# A nanobody on the helical face of a HicA toxin

The surface this nanobody covers lies mostly on helices of a bacterial type II toxin-antitoxin system HicA family toxin. Leucine, valine and isoleucine side chains sit there among lysines, with loops at the edges. Structures and outcomes alike are computed, so a prediction rather than an experiment decides each comparison.

Target sequence: MGKVEKVLKKWGTKPTEVSRDEVVNILKRFGFEFDFKKGSHIVVRHTKLINQANFGALGEFTVPTKKGRTVKGFYLKEILVAISIVKGDE

Starting nanobody: QVQLVESGGGLVRPGGSLRLSCAASGSTSAIDIYGWYRQAPGKQRELVARIIYTDITNYADSVKGRFTISRDNAKNAVYLQMNSLKPEDTAVYYCNADSFDEDFPGYWGQGTQVTVSS

The predicted pose of the binder on its target:
């Protein structure tokens, strides 16, 4: 099991929170784009998410962070869904 | 190395219900993602529902609130409960198994026909 798959499996166990940098690094490996201009919120987008359920016409979603350092585990579900869409459309 | 066999399709009247089953065999511990897809004649195959790991679910807008995906790890089975069926739901339904591992090839069942008609 590779390092990426190990991290994703950890996210699937519903941890209380994870490092914001861990989230960004994983998403970069799947080709996601970021906009950090909204304070502690990260706007995440990928063209394969356009018009997918829960991601809208822009193919994007927002990841709130705690003090710019951590992401609450609640938000990891949407991230895993997003990755599954991007991976599955290969 | 993974085989998927769907069952539970059939003919049903509008407003009725069906439950599809997908039995997985082989190297099933490697599967991270199960999905149900459907394809109507002359249309592209579309996602219906996805379950990631044990309970993270995602649905197409057209079925949200009417369909429920679930899995039984002990039986290596995945289900699609379809309620309030409409003629637009008529299609061949396919079970899919996938993984976040790049080397996992993805697997498909042969499909089961669902027909919703008066």
């Amino acid at each position: 099991m590779g390092k990426v798959e190990k991290v994703l499996k950890k996210w699937g166990t519903k941890p209380t929170e994870v490092s914001r940098d861990e989230v960004v690094n994983i998403l970069k490996r799947f080709g996601f784009e970021f906009d950090f201009k909204k304070g502690s919120h990260i706007v995440v987008r990928h063209t394969k998410l356009i018009n997918q359920a829960n991601f809208g016409a822009l193919g994007e979603f927002t990841v709130p962070t705690k003090k710019g350092r951590t992401v609450k585990g609640f938000y990891l579900k949407e991230i895993l869904v997003a990755i599954s869409i991007v991976k599955g459309d290969e | 190395q993974v085989q998927l066999v769907e069952s539970g399709g059939g003919l049903v009247r509008p407003g009725g219900s069906l439950r599809l089953s997908c039995a997985a065999s082989g190297s099933t511990s490697a599967i991270d993602i199960y999905g149900w897809y459907r394809q109507a004649p002359g249309k592209q195959r579309e996602l219906v529902a996805r379950i990631i790991y044990t309970d993270i679910t995602n649905y197409a807008d057209s079925v949200k609130g009417r369909f429920t995906i679930s899995r039984d790890n002990a039986k290596n089975a995945v289900y699609l409960q379809m309620n309030s069926l409409k003629p637009e739901d008529t299609a061949v339904y396919y079970c899919n198994a996938d993984s976040f591992d790049e080397d996992f090839p993805g697997y498909w069942g042969q499909g089961t026909q669902v027909t919703v008609s008066s």

Numbering runs sequentially along each chain, without an antibody scheme. Residues belong to the binder unless marked as the target's. Each mutant is made from, and compared with, the template: the best design so far.

## CDR2 and CDR3 across the helices

Problem 1. Y53 hydrogen-bonds to the backbone of target L8 and K9, D55 forms a salt bridge with target K14, and N58 touches target V81. What follows from Y53F, D55W and N58Y?

Solution. The mutant scores above the start and becomes the template. F53 gives up the hydrogen bonds but stays against target K9, G12 and L80. W55 lies on target G12, K14 and K77, and Y58 on target A53, F55, V81 and I85. They hydrogen-bond to the backbone of target G12 and A53, respectively. Broader aromatic packing probably outweighs the lost polar contacts, though no replacement can be credited alone.

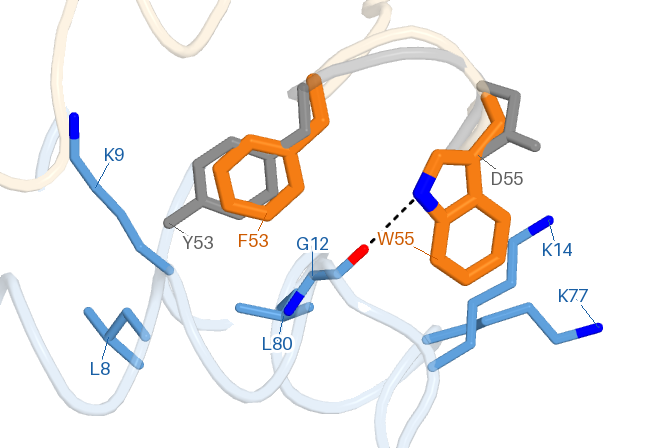
Y53F and D55W near target K9, G12, K14 and L80, with old side chains gray, new ones orange and target residues blue. Dashes in these pictures mark polar contacts in a single prediction; some don't hold up in repeat predictions, and the text doesn't count them.

Problem 2. In CDR3, D98 forms a salt bridge with target K87. How does D98S fare?

Solution. It is predicted to strengthen binding and is carried forward. S98 only grazes target K87, while Y37 and W108 now reach target D89. The bridge may not have repaid the cost of stripping water from two charges, but the contacts give no firm explanation.

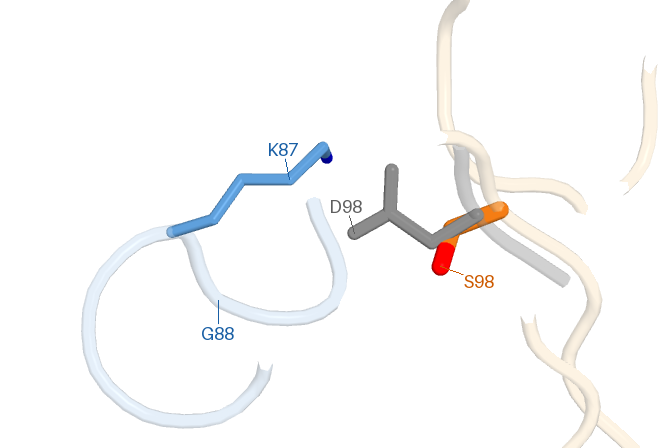
D98S beside target K87 and G88.

Problem 3. I52 rests on target V81, Y58 covers target A53, V81 and I85, and S98 skims target K87. What do I52R, Y58D and S98I do?

Solution. The mutant falls far behind in the prediction, and the template stays. Its placement is too uncertain for contacts to be read. Putting two charges beside the nonpolar target V81 is a plausible cause.

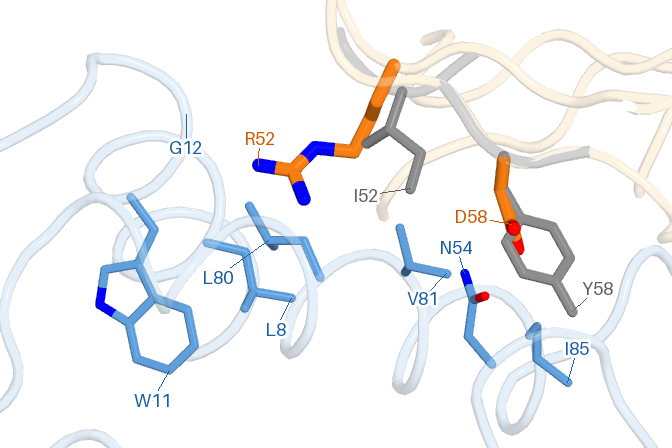
Y58D and I52R, overlaid on the template's pose, near target L80, V81 and I85.

Problem 4. F53 meets target K9, G12 and L80, Y58 hydrogen-bonds to the backbone of target A53, and D101 sits by target E5. What comes of F53Y, Y58F and D101E?

Solution. The calculation disfavors the set, so it is dropped. Y53 regains its backbone hydrogen bonds, and E101 still touches target E5. F58 keeps the packing but has no hydroxyl for target A53, which may be the cost.

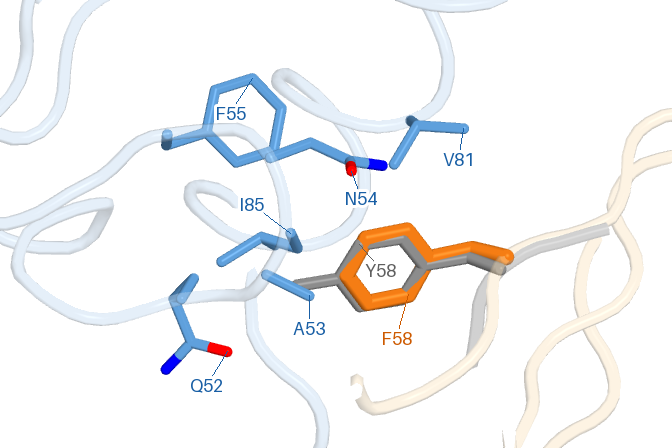
Y58F among target A53, F55, V81 and I85.

## The patch around target L80

Problem 5. I56 lies against target K77 and L80. What is the effect of I56T?

Solution. This replacement is predicted to weaken binding and is not kept. T56 retains target K77 but loses target L80, although W55 now reaches that leucine. The smaller, more polar threonine probably covers the hydrophobic patch less well.

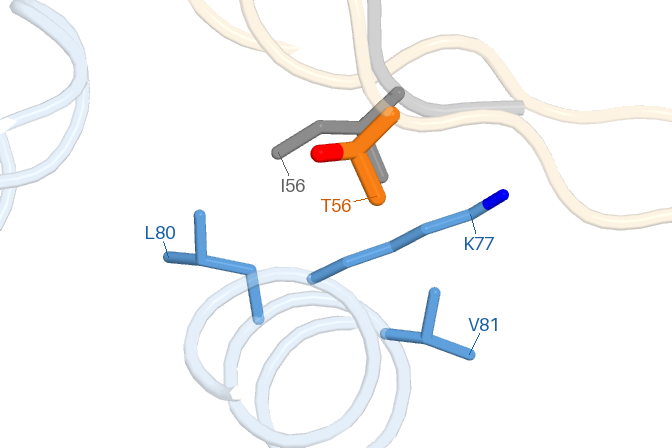
I56T next to target K77, L80 and V81.

Problem 6. F53 leans on target K9, G12 and L80, and D101 lies near the like charge of target E5. Where do F53G and D101S leave the design?

Solution. They leave it far below the template, which stands. S101 still touches target E5, but G53 makes no lasting contact and F100 loses target S84. Removing the ring likely leaves a gap, and glycine may also loosen CDR2.

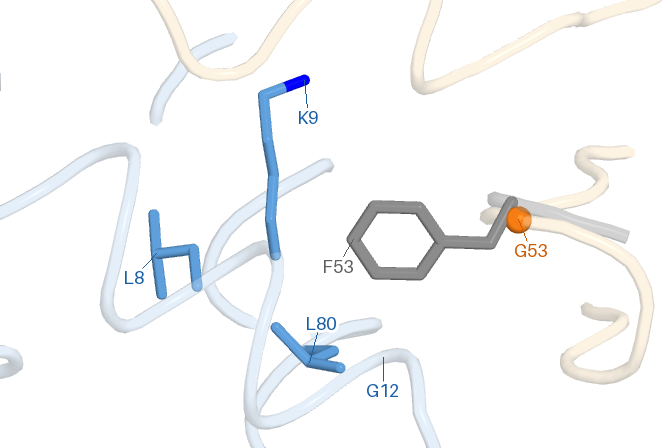
F53G facing target L8, K9, G12 and L80.

Problem 7. Y59 only brushes target A53, while F100 nestles among target L8, L80, I83 and S84. What happens with Y59R and F100V?

Solution. The predicted loss is large, and neither is kept. R59 remains marginal, and V100 reaches only target L8 and K9. Valine seems too short to span the two helices, though an indirect effect of R59 cannot be excluded.

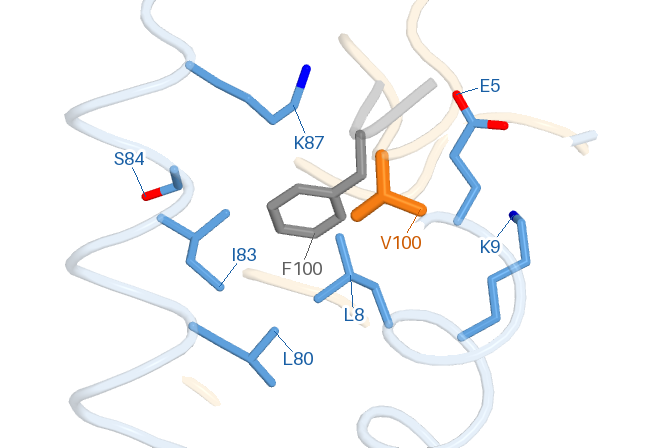
F100V amid target L8, L80, I83 and S84.

## The rim near target E5, A53 and S84

Problem 8. D101 touches target E5, acid against acid. How does D101E compare?

Solution. It scores about level with the template, which is retained. E101 has the same contact and the same nearby like charge, while W108 loses target D89. Side-chain length apparently matters little for an acid here.

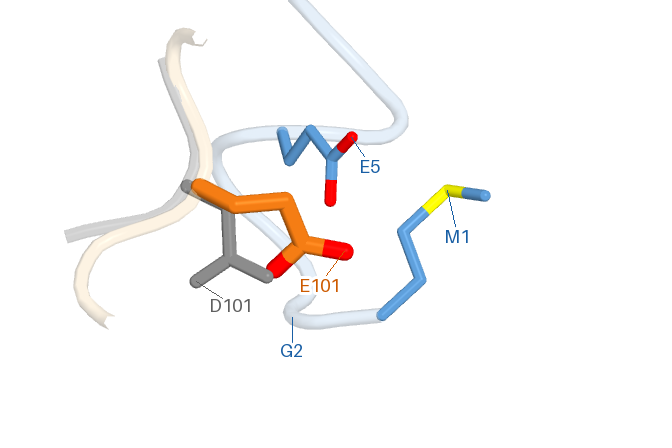
D101E near target M1, G2 and E5.

Problem 9. I33 in CDR1 grazes target S84, R50 hydrogen-bonds to that serine, and D101 adjoins target E5. What results from I33P, R50E and D101S?

Solution. The calculation strongly disfavors this mutant and finds no reliable placement for it, so the template stays. Proline could distort CDR1, and E50 could be repelled by target D89, but neither idea is tested separately.

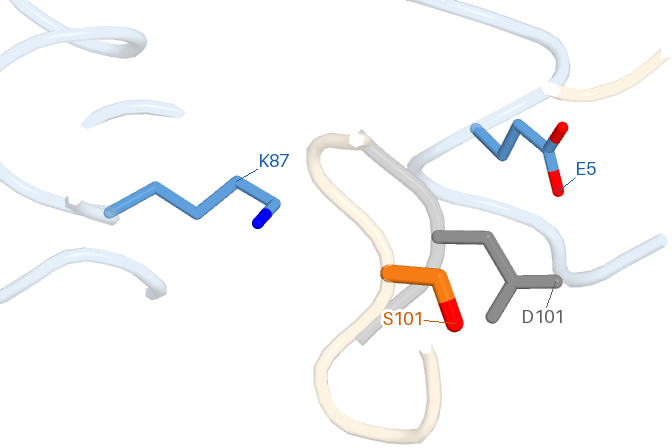
D101S, overlaid on the template's pose, with target E5 and K87.

Problem 10. Y58 spans target A53, V81 and I85, and D101 contacts target E5. What is the verdict on Y58N with D101E?

Solution. The pair scores far below the template and is discarded. E101 stays on target E5, but N58 touches only target V81. Framework residues D61 and K64 also lose target A53 and N54. Since D101E alone changes little, Y58N is the likely cause: the tyrosine seems to anchor this target loop.

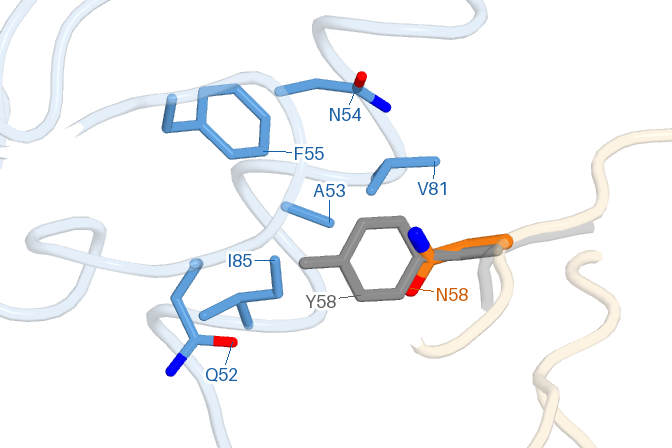
Y58N opposite target A53, N54, V81 and I85.

Problem 11. R50 touches and hydrogen-bonds to target S84, while E102 has no stable partner. What do R50K and E102L bring?

Solution. They bring a predicted gain, and the mutant becomes the template. K50 drops the hydrogen bond but lies along target S84 and I85, and L102 reaches target M1 and K87. Added nonpolar contact, including with the hydrocarbon stem of the target lysine, may explain it. The two contributions cannot be separated.

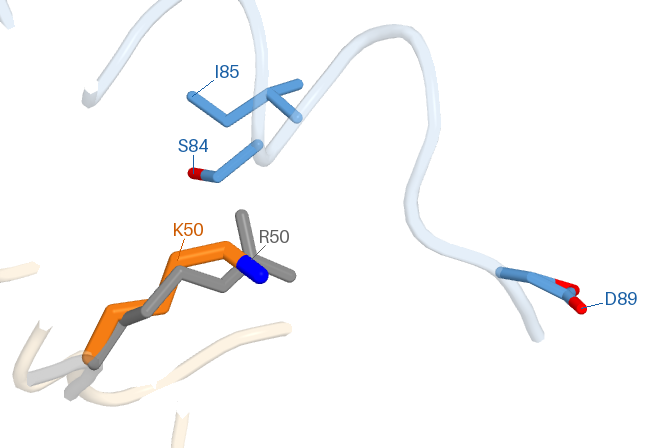
R50K beside target S84, I85 and D89.

## The aromatic contacts of CDR2 and CDR3

Problem 12. F53 covers target K9 and G12, and W55 rests on target G12 and K14. How do F53V and W55H perform?

Solution. The mutant comes out behind in the prediction and is set aside. V53 has no persistent contact, and H55 keeps only target K14, without the backbone hydrogen bond. Target glycine leaves the backbone exposed, a surface that large flat rings probably cover better.

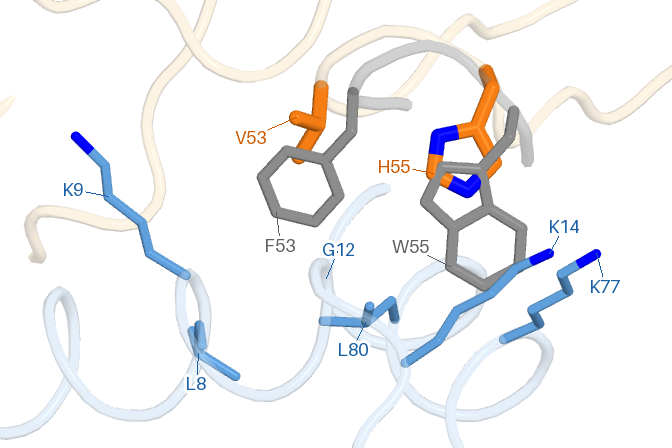
W55H and F53V around target K9, G12 and K14.

Problem 13. W55 and Y58 hydrogen-bond to the backbone of target G12 and A53, respectively, and pack around them. What happens with W55D and Y58N?

Solution. These reversions are predicted to weaken binding, so the template holds. D55 restores the salt bridge with target K14, while N58 meets only target V81. The bridge apparently cannot make up for both rings and their hydrogen bonds.

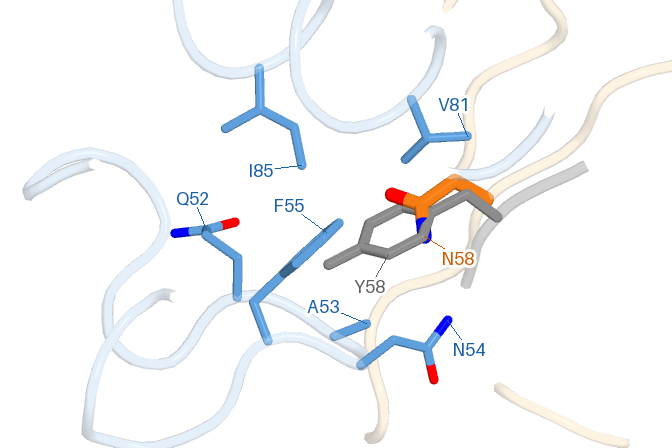
Y58N alongside target A53, F55, V81 and I85.

Problem 14. K50 lies on target S84 and I85, Y58 bridges target A53 and V81, and F100 sits among target L8, L80, I83, S84 and K87. What follows from K50T, Y58V and F100W?

Solution. A large predicted loss rules the set out, and the binder shifts on the target. T50 hardly reaches target S84, and V58 retains only target V81. W100 keeps most of the phenylalanine's partners and adds target E5. The shortened side chains may be responsible, or the bulkier ring may displace the binder.

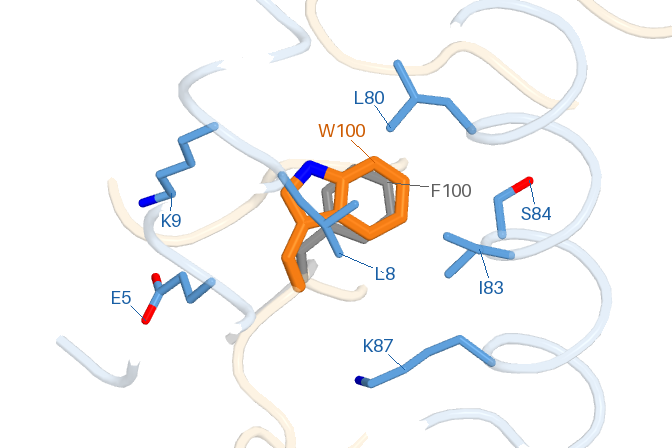
F100W among target E5, L8, L80, I83 and S84.

Problem 15. Y58 hydrogen-bonds to the backbone of target A53, the backbone of S99 bonds to target K87, and D101 abuts target E5. How do Y58F, S99K and D101I rank?

Solution. Together they score below the template and are not adopted. K99 preserves the backbone bond, and I101 leaves target E5, just skimming target F30 and K87. F58 packs as tyrosine does but lacks its hydrogen bond. Both Y58F mutants fall behind, suggesting that the hydroxyl matters, though neither isolates it.

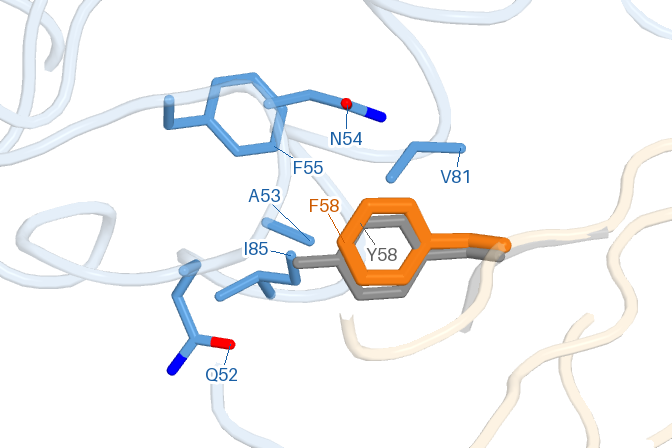
Y58F against target A53, F55, V81 and I85.

Problem 16. F53 contacts target K9 and G12, W55 target G12 and K14, and Y58 target A53, F55, V81 and I85. What do F53Y, W55T and Y58D do?

Solution. The mutant lands far behind in the prediction, leaving the template unchanged. Y53 hydrogen-bonds to the backbone of target L8 and K9, but T55 scarcely meets target G12 and D58 keeps only target V81. D32 also loses a salt bridge with target K9. The missing rings probably cost more than the new bonds return.

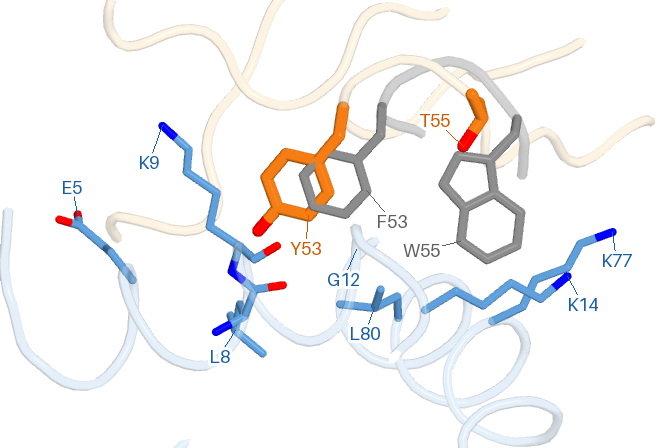
F53Y and W55T near target L8, K9, G12 and K14.

Problem 17. I33 rests on target S84, and F100 contacts target L8, L80, I83, S84 and K87. What is the result of I33T and F100M?

Solution. The calculation disfavors the pair, and the template stands. T33 only brushes target S84, and M100 holds just target L8 and S84. Flexible methionine seems to fill this site less fully than a ring, although I33T may share the blame.

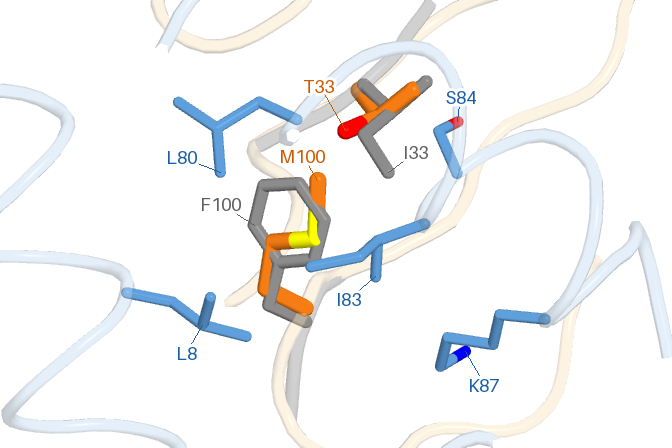
F100M and I33T by target L8, L80, I83 and S84.

## The whole interface

The best design is the mutant of Problem 11, carrying R50K, Y53F, D55W, N58Y, D98S and E102L. It scores far above the start, and its interface is predicted with confidence.

Final nanobody: QVQLVESGGGLVRPGGSLRLSCAASGSTSAIDIYGWYRQAPGKQRELVAKIIFTWITYYADSVKGRFTISRDNAKNAVYLQMNSLKPEDTAVYYCNASSFDLDFPGYWGQGTQVTVSS

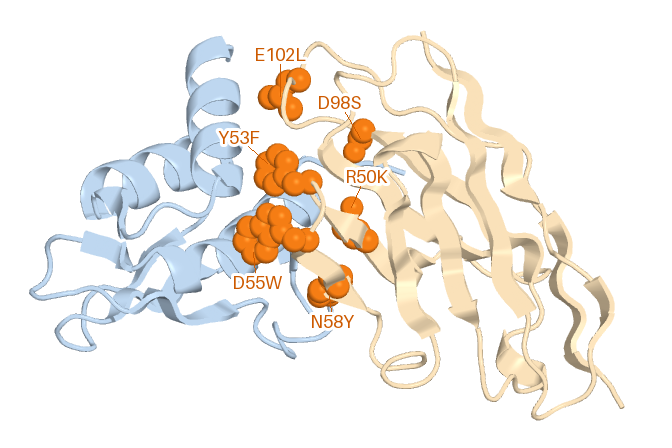
The final complex, with the target pale blue, the binder pale orange and side chains that differ from the start as orange spheres.

The predictions favor broad aromatic and nonpolar cover of this target. They prefer tyrosine at binder position 58, with its ring on target V81 and I85 and a hydrogen bond to the backbone of target A53. They also favor F100 between target L8, L80 and I83, F53 and W55 around target G12, and isoleucine over threonine at 56, against target L80. At the rim, serine is preferred to aspartate at 98, and K50 and L102 are favored as a pair.

The calculations argue against small side chains at 53, 55, 58 and 100, and against charges beside target V81, though most of that evidence comes from combined replacements. Salt bridges to target K14 and K87 appear dispensable, and the predictions give no reason to trade close packing for them.